Mutations in an antibody Fv designed against a flagellar FlbD family protein

The target is a flagellar FlbD family protein from Actinomycetota, or possibly one domain of it. The site spans strands, loops and one face of a helix. All structures and outcomes described here are computational predictions, and none is an experimental measurement.

Target sequence: MITVTRRNGTTFALNPDLIERVEATPDTVVTLVSGTKYVVAESVDDIVAKVCHFRAAVLTASTSPHAAPAPPVRLHSISTTTER

Starting Fv: VH: EVQLQESGPSLVKPSQTLSLTCSVTGDSVTSGLWSWIRKFPGNKLEYMGYISPEGNTNYHPSLKSRISITRDTSKNQYYLQLNSVTTEDTATYYCARLLYEYWGQGTSVTVSS VL: DIVLTQSPATLSVTPGDSVSLSCRASQSVFDQLHWYQQKSHESPRLLIKYTFMLNSGIPSRFSGSGSGTDFTLSINSVETEDFGMYFCQQNYDQSYTFGGGTKLEIK

Predicted structure:
């Protein structure tokens, strides 16, 4: 999970695996694979850095001794909404 | 380049209202989270509040009963009002854009009889 | 309110030393912790955002690490221009709390 800040200043955790694209228009808009869009206070570069840092942390953890098979990945559909 | 400049009185009497102005150039007061922060004697910083692009405000709970942040989009300015001041409100006041990448130079305010 | 506790309160060093400044949060702030420098008679300057991201124009001798409740600002080979106050700040819960600061001074 990465944290992002809404345009109104409130924070939430976002699953970066669900991000389709991030663009500035001129506000930063995070578009999910579901079509859901969030306007966030972070810059595009900040979001990219957060995702890279998250992926690096996952990779570091994956070098630990193996225990059990990884659980299956699940994708969840959500209604397309504009969230404030 | 974005610039912020604080203005207002340097001396306020106890029980009065402190009123400050932040003049913004290089960006719109409707494009971000425009905040007030103060530094007390002894180098302690306190977040006071912000105004959002939609005009909604968030205030630090310790100030909620006495603080008001407003703006004038035609002048590209935003304002602090702090009611019922005491000597404990003596500080340097900064305007800043969240995430605090842009700060004004600060204005010193003394609350004294 | 989320309380941020910085330690030490004062750190006296010789230019060229490497140092670490601590910030501890009373509850998890995830990566929502930022580091500021303030020199005498100047406005605060953002050094590190979101725990680890070096702000534009900040020398690479500054770095940040940590997560959750325990955070560190590191300065590799302190220069004379680095002396001043250092503050951590969180924006997780909208109280936007600052730490009490660490003074970095010449020994």
């Amino acid at each position: 999970m990465i944290t992002v800040t809404r345009r109104n200043g409130t924070t939430f955790a976002l699953n970066p695996d669900l991000i389709e694209r991030v663009e500035a228009t001129p506000d930063t808009v995070v578009t999910l694979v579901s079509g859901t869009k969030y306007v966030v206070a972070e810059s595009v570069d900040d979001i990219v850095a957060k995702v890279c840092h998250f992926r690096a942390a996952v990779l570091t953890a994956s070098t630990s001794p193996h225990a059990a098979p990884a659980p299956p990945v699940r994708l969840h559909s959500i209604s397309t909404t504009t969230e404030r | 380049e974005v610039q912020l400049q604080e203005s207002g009185p340097s001396l306020v009497k106890p029980s009065q209202t402190l009123s400050l102005t932040c003049s913004v150039t290089g960006d719109s007061v409707t494009s971000g989270l425009w905040s007030w922060i103060r530094k007390f004697p002894g180098n302690k910083l306190e977040y006071m509040g912000y105004i959002s692009p939609e005009g909604n405000t968030n205030y630090h709970p310790s100030l909620k009963s006495r603080i008001s942040i407003t703006r004038d989009t035609s002048k590209n300015q935003y304002y602090l009002q702090l009611n019922s001041v005491t000597t404990e409100d003596t500080a340097t006041y900064y305007c800043a854009r969240l995430l605090y990448e842009y700060w004004g130079q600060g204005t010193s305010v003394t609350v004294s009889s | 309110d989320i309380v941020l506790t910085q330690s030490p309160a004062t750190l006296s060093v010789t230019p060229g030393d490497s140092v670490s400044l601590s910030c501890r949060a009373s509850q998890s702030v995830f990566d929502q912790l930022h580091w500021y420098q303030q020199k005498s008679h100047e406005s605060p300057r953002l050094l590190i955002k979101y725990t680890f991201m070096l702000n534009s124009g900040i020398p690479s001798r500054f770095s940040g690490s940590g997560s959750g409740t325990d955070f560190t600002l590191s300065i590799n080979s302190v220069e004379t221009e680095d002396f001043g106050m250092y503050f951590c700040q969180q924006n997780y819960d909208q109280s936007y709390t600052f730490g009490g600061g660490t003074k970095l001074e010449i020994k």

HC and LC denote the binder's heavy and light chains, each numbered sequentially. At the start, the HC meets target residues R7, N8 and G9, while the LC covers the strand threonines T3, T10 and T11, strand residue E42, and helix residues D46, A49, K50 and H53.

Variant 1. With HC L33I and LC F30S, the Fv is expected to be a stronger binder than the starting design. In CDR-L1, the phenylalanine lying against target T3 gives way to a serine that hydrogen-bonds to it, a plausible match for the threonine hydroxyl. In CDR-H1, leucine rested on target N8 and G9, whereas isoleucine only grazes R6, R7 and G9. LC D31 loses its hydrogen bond to target T3, but LC Q32 gains one to K50, and LC Y50 and Y92 settle against target D46 and T3, respectively. Both mutations are carried forward, with their separate contributions unknown.

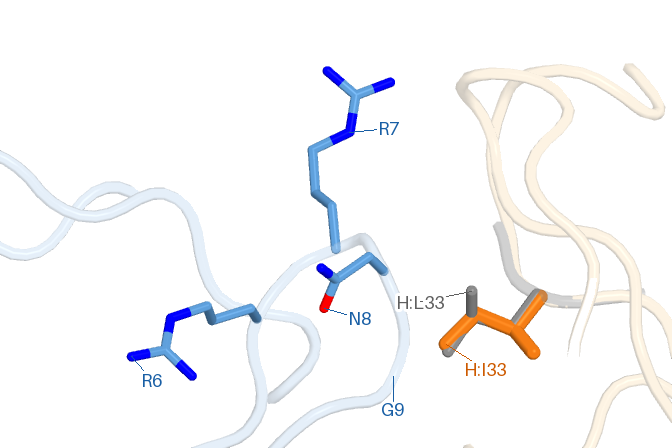
HC L33I beside target R6, R7, N8 and G9, with the old side chain gray, the new one orange and target residues blue. Each close-up shows one of several predicted models, with close polar atoms joined by dashes; the text counts only contacts that most of the models share.

Variant 2. HC L99P with LC Q32M, M53I and Y92F comes out far behind in the prediction. Beforehand, LC Q32 hydrogen-bonds to target T5 and K50, LC M53 lies along the helix, and LC Y92 contacts target T3 and T11. HC L99 has no consistent contact, although proline could reshape CDR-H3. The variant cannot be placed reliably on the target, so the cause is unresolved.

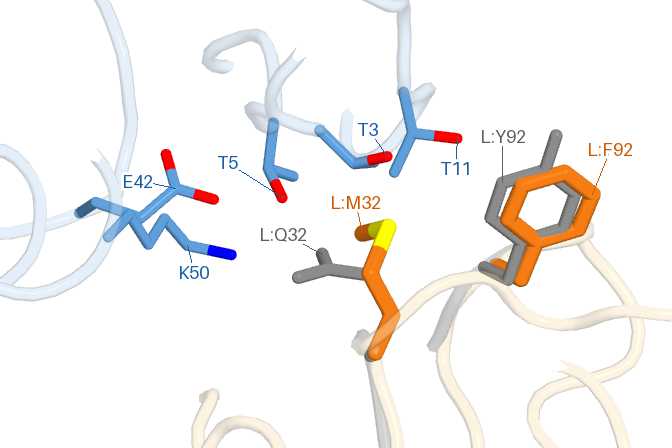
LC Q32M and Y92F overlaid on the earlier design's pose, with target T3, T5, T11, E42 and K50.

Variant 3. When only LC Q32M and M53I are introduced, the modelled interface deteriorates sharply. The Fv sits differently: LC residue 32 leaves target T3, T5 and K50 for V29 and V39, and LC residue 53 leaves the helix for R7. Replacing a polar amide with a nonpolar thioether may help favor the valine surface in this background, but neither mutation is tested alone. Variant 1 remains the best design so far.

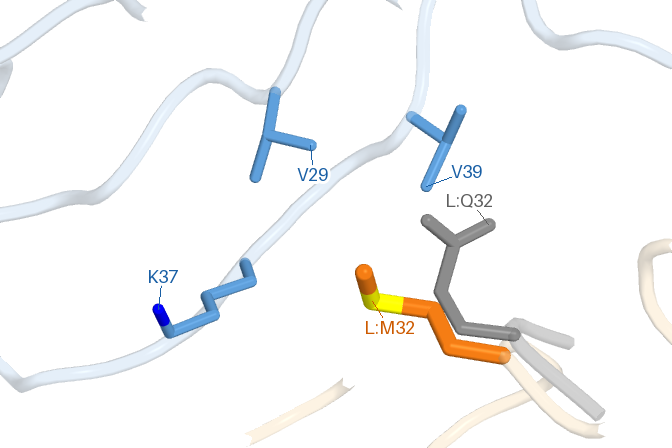
LC Q32M near target V29, K37 and V39, with the old binder overlaid on the new pose.

Variant 4. A much weaker binder is expected from HC I33L and P53G with LC D31W and F52Y. No dependable pose emerges. Tryptophan cannot keep the salt bridge from LC D31 to target K50, and glycine removes the proline ring that rested on target R7. Either loss could matter, as could restoring leucine beside the target loop or adding a hydroxyl to the LC ring facing target A49 and H53.

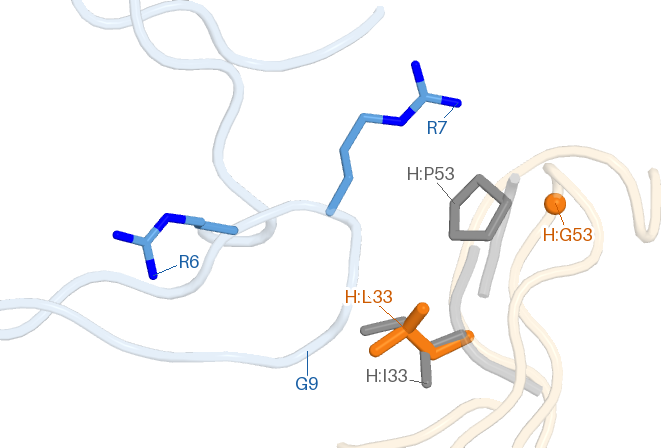
HC I33L and P53G overlaid on the earlier design's pose, with target R6, R7 and G9.

Variant 5. LC M53I and N91A leave the prediction essentially unchanged. Isoleucine keeps the methionine's contacts with target D46 and A49, though not K50, and alanine brushes target T11 much as asparagine did. LC Q32 trades its hydrogen bonds to target T5 and K50 for one to the T3 backbone. The pair is not adopted, but this tolerance of M53I suggests that Q32M, alone or in combination, contributes to the decline of variant 3.

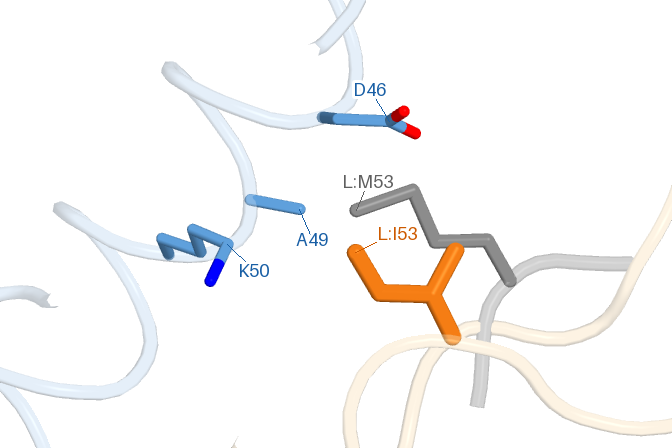
LC M53I beside target D46, A49 and K50.

Variant 6. Pairing LC Q32M with S95T puts the design far behind in the prediction, and its placement becomes uncertain. Methionine cannot reproduce the glutamine's hydrogen bonds to target T5 and K50, which may be costly in this setting. LC S95 makes no persistent contact, but an indirect effect of threonine on CDR-L3 is possible.

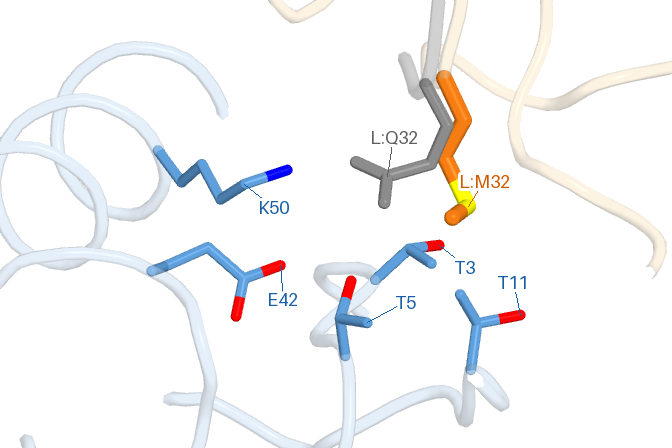
LC Q32M overlaid on the earlier design's pose, with target T3, T5, T11, E42 and K50.

Variant 7. With LC F52D and Y92Q, the modelled interface deteriorates severely and no reliable pose remains. LC F52 had covered target A49 and H53, and LC Y92 had leaned on T3 while its backbone bonded to T11. Both rings become polar side chains. Lost packing is a plausible cause, and aspartate in particular is a poor partner for the A49 methyl group, but the effects cannot be separated.

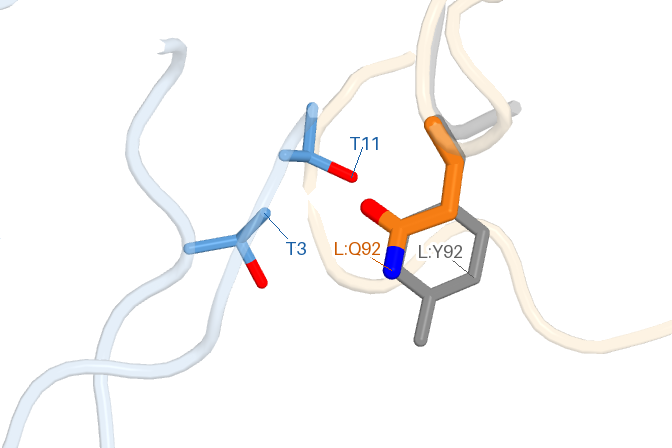
LC Y92Q overlaid on the earlier design's pose, with target T3 and T11.

Variant 8. LC F52Y and Y92H come out about level with the best design so far in the prediction. The new tyrosine retains target H53 but not A49, and histidine only skims T11. CDR-L3 redistributes its hydrogen bonds: LC Y96 loses target G9, while the LC D93 backbone engages T11 and LC Q94 engages the N8 and G9 backbones. These gains may offset the losses. Neither mutation is kept.

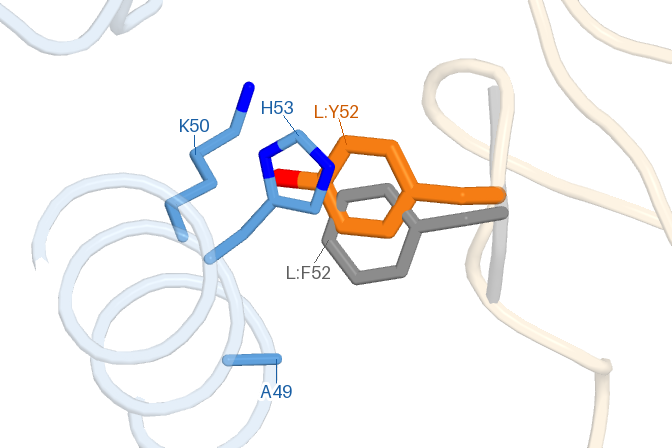
LC F52Y beside target A49, K50 and H53.

Variant 9. The Fv carrying HC Y50G and Y100D is expected to be a far weaker binder. HC Y50 had pressed against target N8 and hydrogen-bonded to its backbone, and glycine does neither. The pose shifts, separating LC Q94 from target T10 and breaking the bond from LC Y96 to G9. This suggests that HC Y50 helps seat the loop, although HC position 100, without a lasting contact in either form, could act through CDR-H3 structure.

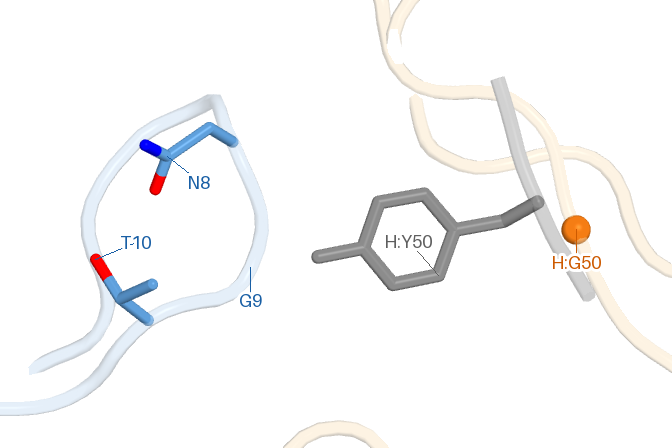
HC Y50G beside target N8, G9 and T10.

Variant 10. After HC N58H and LC T51A, the modelled interface improves. Neither position, in CDR-H2 and CDR-L2 respectively, touches the target consistently before or after, so the contacts do not explain the gain. Both mutations join those of variant 1 in the best design so far.

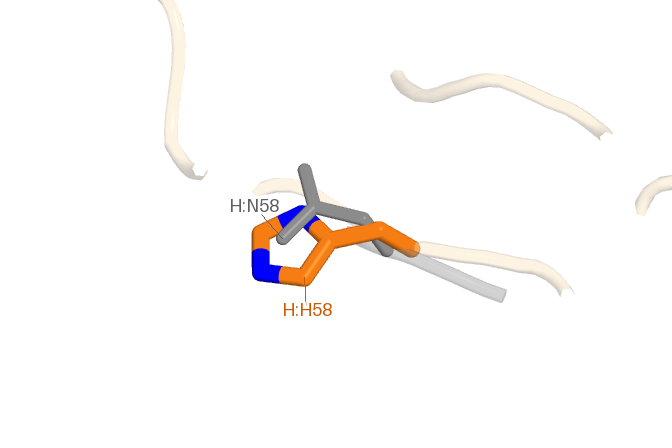
HC N58H, with no target residue near enough to be drawn.

Variant 11. HC S52N and E54W with LC Y92L and Q94R come out behind in the prediction. Tryptophan spreads over target R7, N8 and R84, and asparagine closes on N8, but the HC E54 salt bridge to R7 is gone. Leucine keeps the backbone bond to target T11 without covering T3, while arginine still rests on T10. Hydrogen bonds from LC Q32 to target T5 and LC Y50 to E42 also disappear. The added packing apparently does not repay these losses.

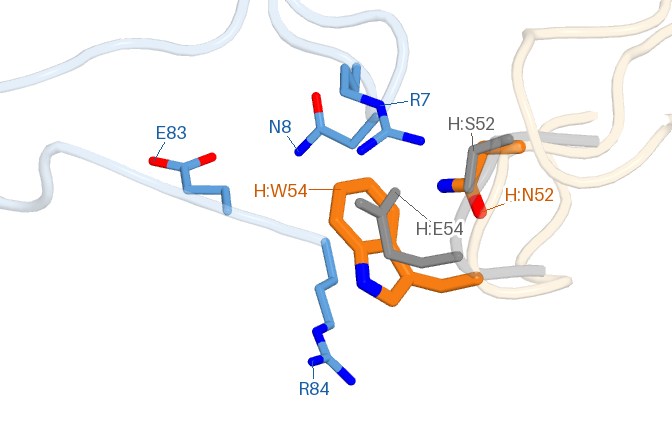
HC E54W and S52N beside target R7, N8, E83 and R84.

Variant 12. Combining HC S31R and S52T with LC N91H and Y92W is expected to give a much weaker binder. Locally the changes look favorable: arginine forms a salt bridge with target D27 and touches P26, threonine meets N8, histidine hydrogen-bonds to T5, and tryptophan preserves the tyrosine's contacts. However, LC S30 loses its bond to target T3, which LC D31 and Q32 now engage, and LC Q32 releases T5 and K50. The bulkier CDR-L3 may disturb CDR-L1, though the contacts do not explain so large a drop.

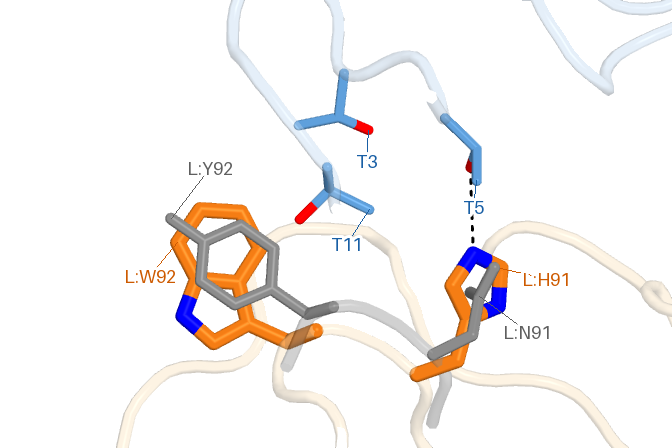
LC Y92W and N91H beside target T3, T5 and T11.

Variant 13. With HC N56S and LC Y96R, the modelled interface deteriorates. Arginine keeps the tyrosine's hydrogen bond to the target G9 backbone, and serine adds only a glancing contact with N8. CDR-L1 rearranges much as in variant 12, with LC D31 and Q32 bonding to target T3 in place of LC S30. That shift may contribute, but its link to the mutations is unclear. Variant 10 is retained.

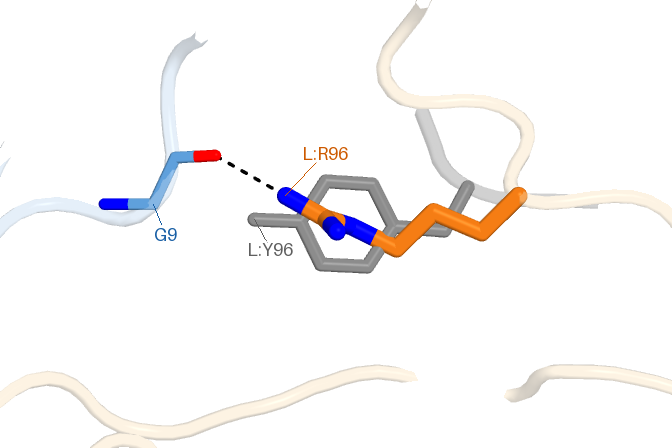
LC Y96R beside target G9.

Variant 14. LC Q32M together with N91A falls far behind in the prediction, leaving no trustworthy pose. The pair removes the amide bonded to target T5 and K50 and another lying lightly against T5, G9 and T11. Because N91A is tolerated in variant 5, suspicion falls on the methionine in this particular context.

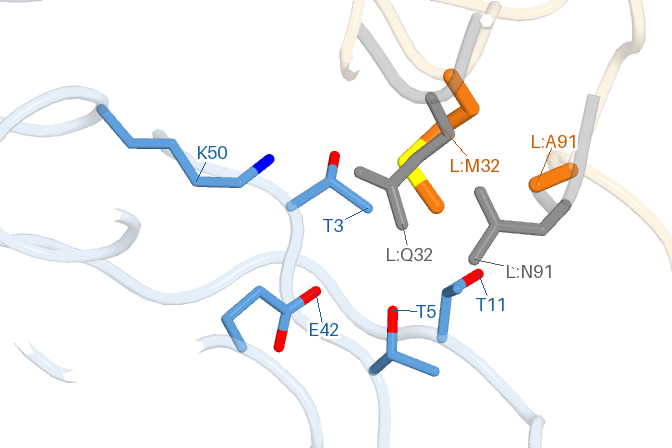
LC Q32M and N91A overlaid on the earlier design's pose, with target T3, T5, T11, E42 and K50.

Variant 15. HC G32R with LC Q32M, D93T and Y96R comes out ahead in the prediction. Methionine stays against target T3 without the glutamine's hydrogen bonds, which are therefore dispensable here. LC R96 maintains the bond to the target G9 backbone, HC R32 just reaches D27, LC position 93 still lacks a regular contact, and HC I33 loses its packing against R7. Since Q32M and Y96R previously appear only in losing variants, their effects seem to depend on the accompanying mutations, in a way the contacts do not reveal. All four are carried forward.

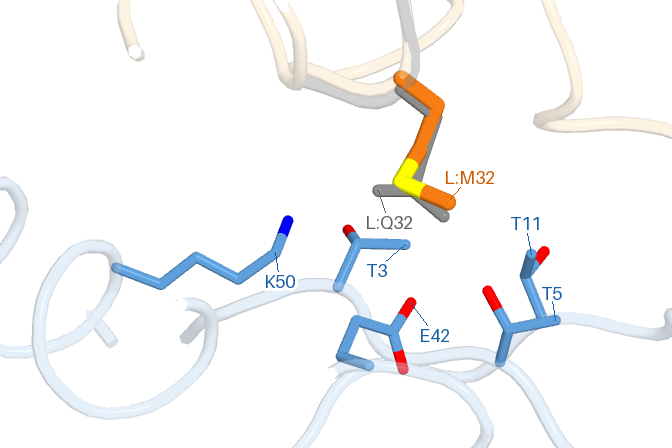
LC Q32M beside target T3, T5, T11, E42 and K50.

Variant 16. Adding HC S52I and L98I with LC N91S and Y92G gives a design expected to be a weaker binder. Glycine keeps the backbone hydrogen bond to target T11 but has no side chain to cover T3, and may loosen CDR-L3. The other changes are modest: HC I52 rests on target N8, HC I98 loses a faint contact with A41, and LC S91 still grazes T11. The missing ring is a plausible but unisolated cause.

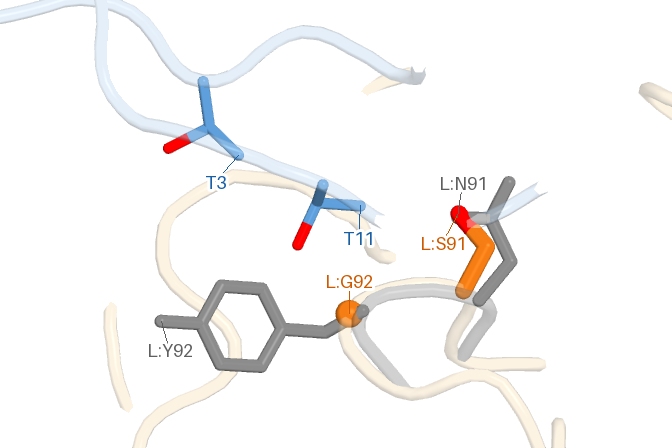
LC Y92G and N91S beside target T3 and T11.

The best design overall is variant 15, which has a confidently modelled interface and is expected to be a far stronger binder than the starting Fv. It carries HC G32R, L33I and N58H, and LC F30S, Q32M, T51A, D93T and Y96R.

Final Fv: VH: EVQLQESGPSLVKPSQTLSLTCSVTGDSVTSRIWSWIRKFPGNKLEYMGYISPEGNTHYHPSLKSRISITRDTSKNQYYLQLNSVTTEDTATYYCARLLYEYWGQGTSVTVSS VL: DIVLTQSPATLSVTPGDSVSLSCRASQSVSDMLHWYQQKSHESPRLLIKYAFMLNSGIPSRFSGSGSGTDFTLSINSVETEDFGMYFCQQNYTQSRTFGGGTKLEIK

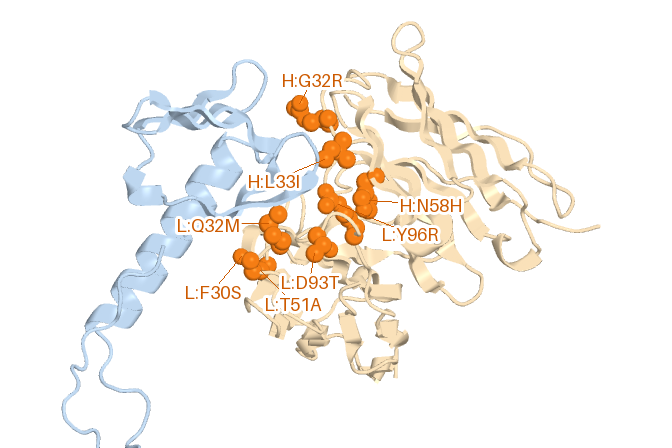
The final complex, with the target pale blue, the binder pale orange and side chains that differ from the start as orange spheres.

The predictions favor a binder that holds the target's loop, strands and helix together. At the loop, they favor a tyrosine at HC 50 against target N8, with HC P53 and an acidic HC E54 meeting R7. Either tyrosine or arginine at LC 96 can bond to the target G9 backbone. On the strands, the preferred arrangement has a small hydroxyl at LC 30 and an aromatic ring at LC 92 against target T3, the LC 92 backbone bonded to T11, and LC Q94 on T10. Along the helix, LC D31 and K49 complement the charges of target K50 and D46, while LC Y50, F52 and M53 supply aromatic and nonpolar packing, with some tolerance for conservative changes at the latter two.

Variants that remove an existing salt bridge, or replace a contacting aromatic ring with glycine or aspartate, fall behind in the predictions, although always alongside other mutations. Extra bulk and new contacts do not guarantee a gain. Methionine at LC 32 is favored only in the company of HC R32, LC T93 and LC R96, so the predictions support keeping that set together and otherwise retaining glutamine.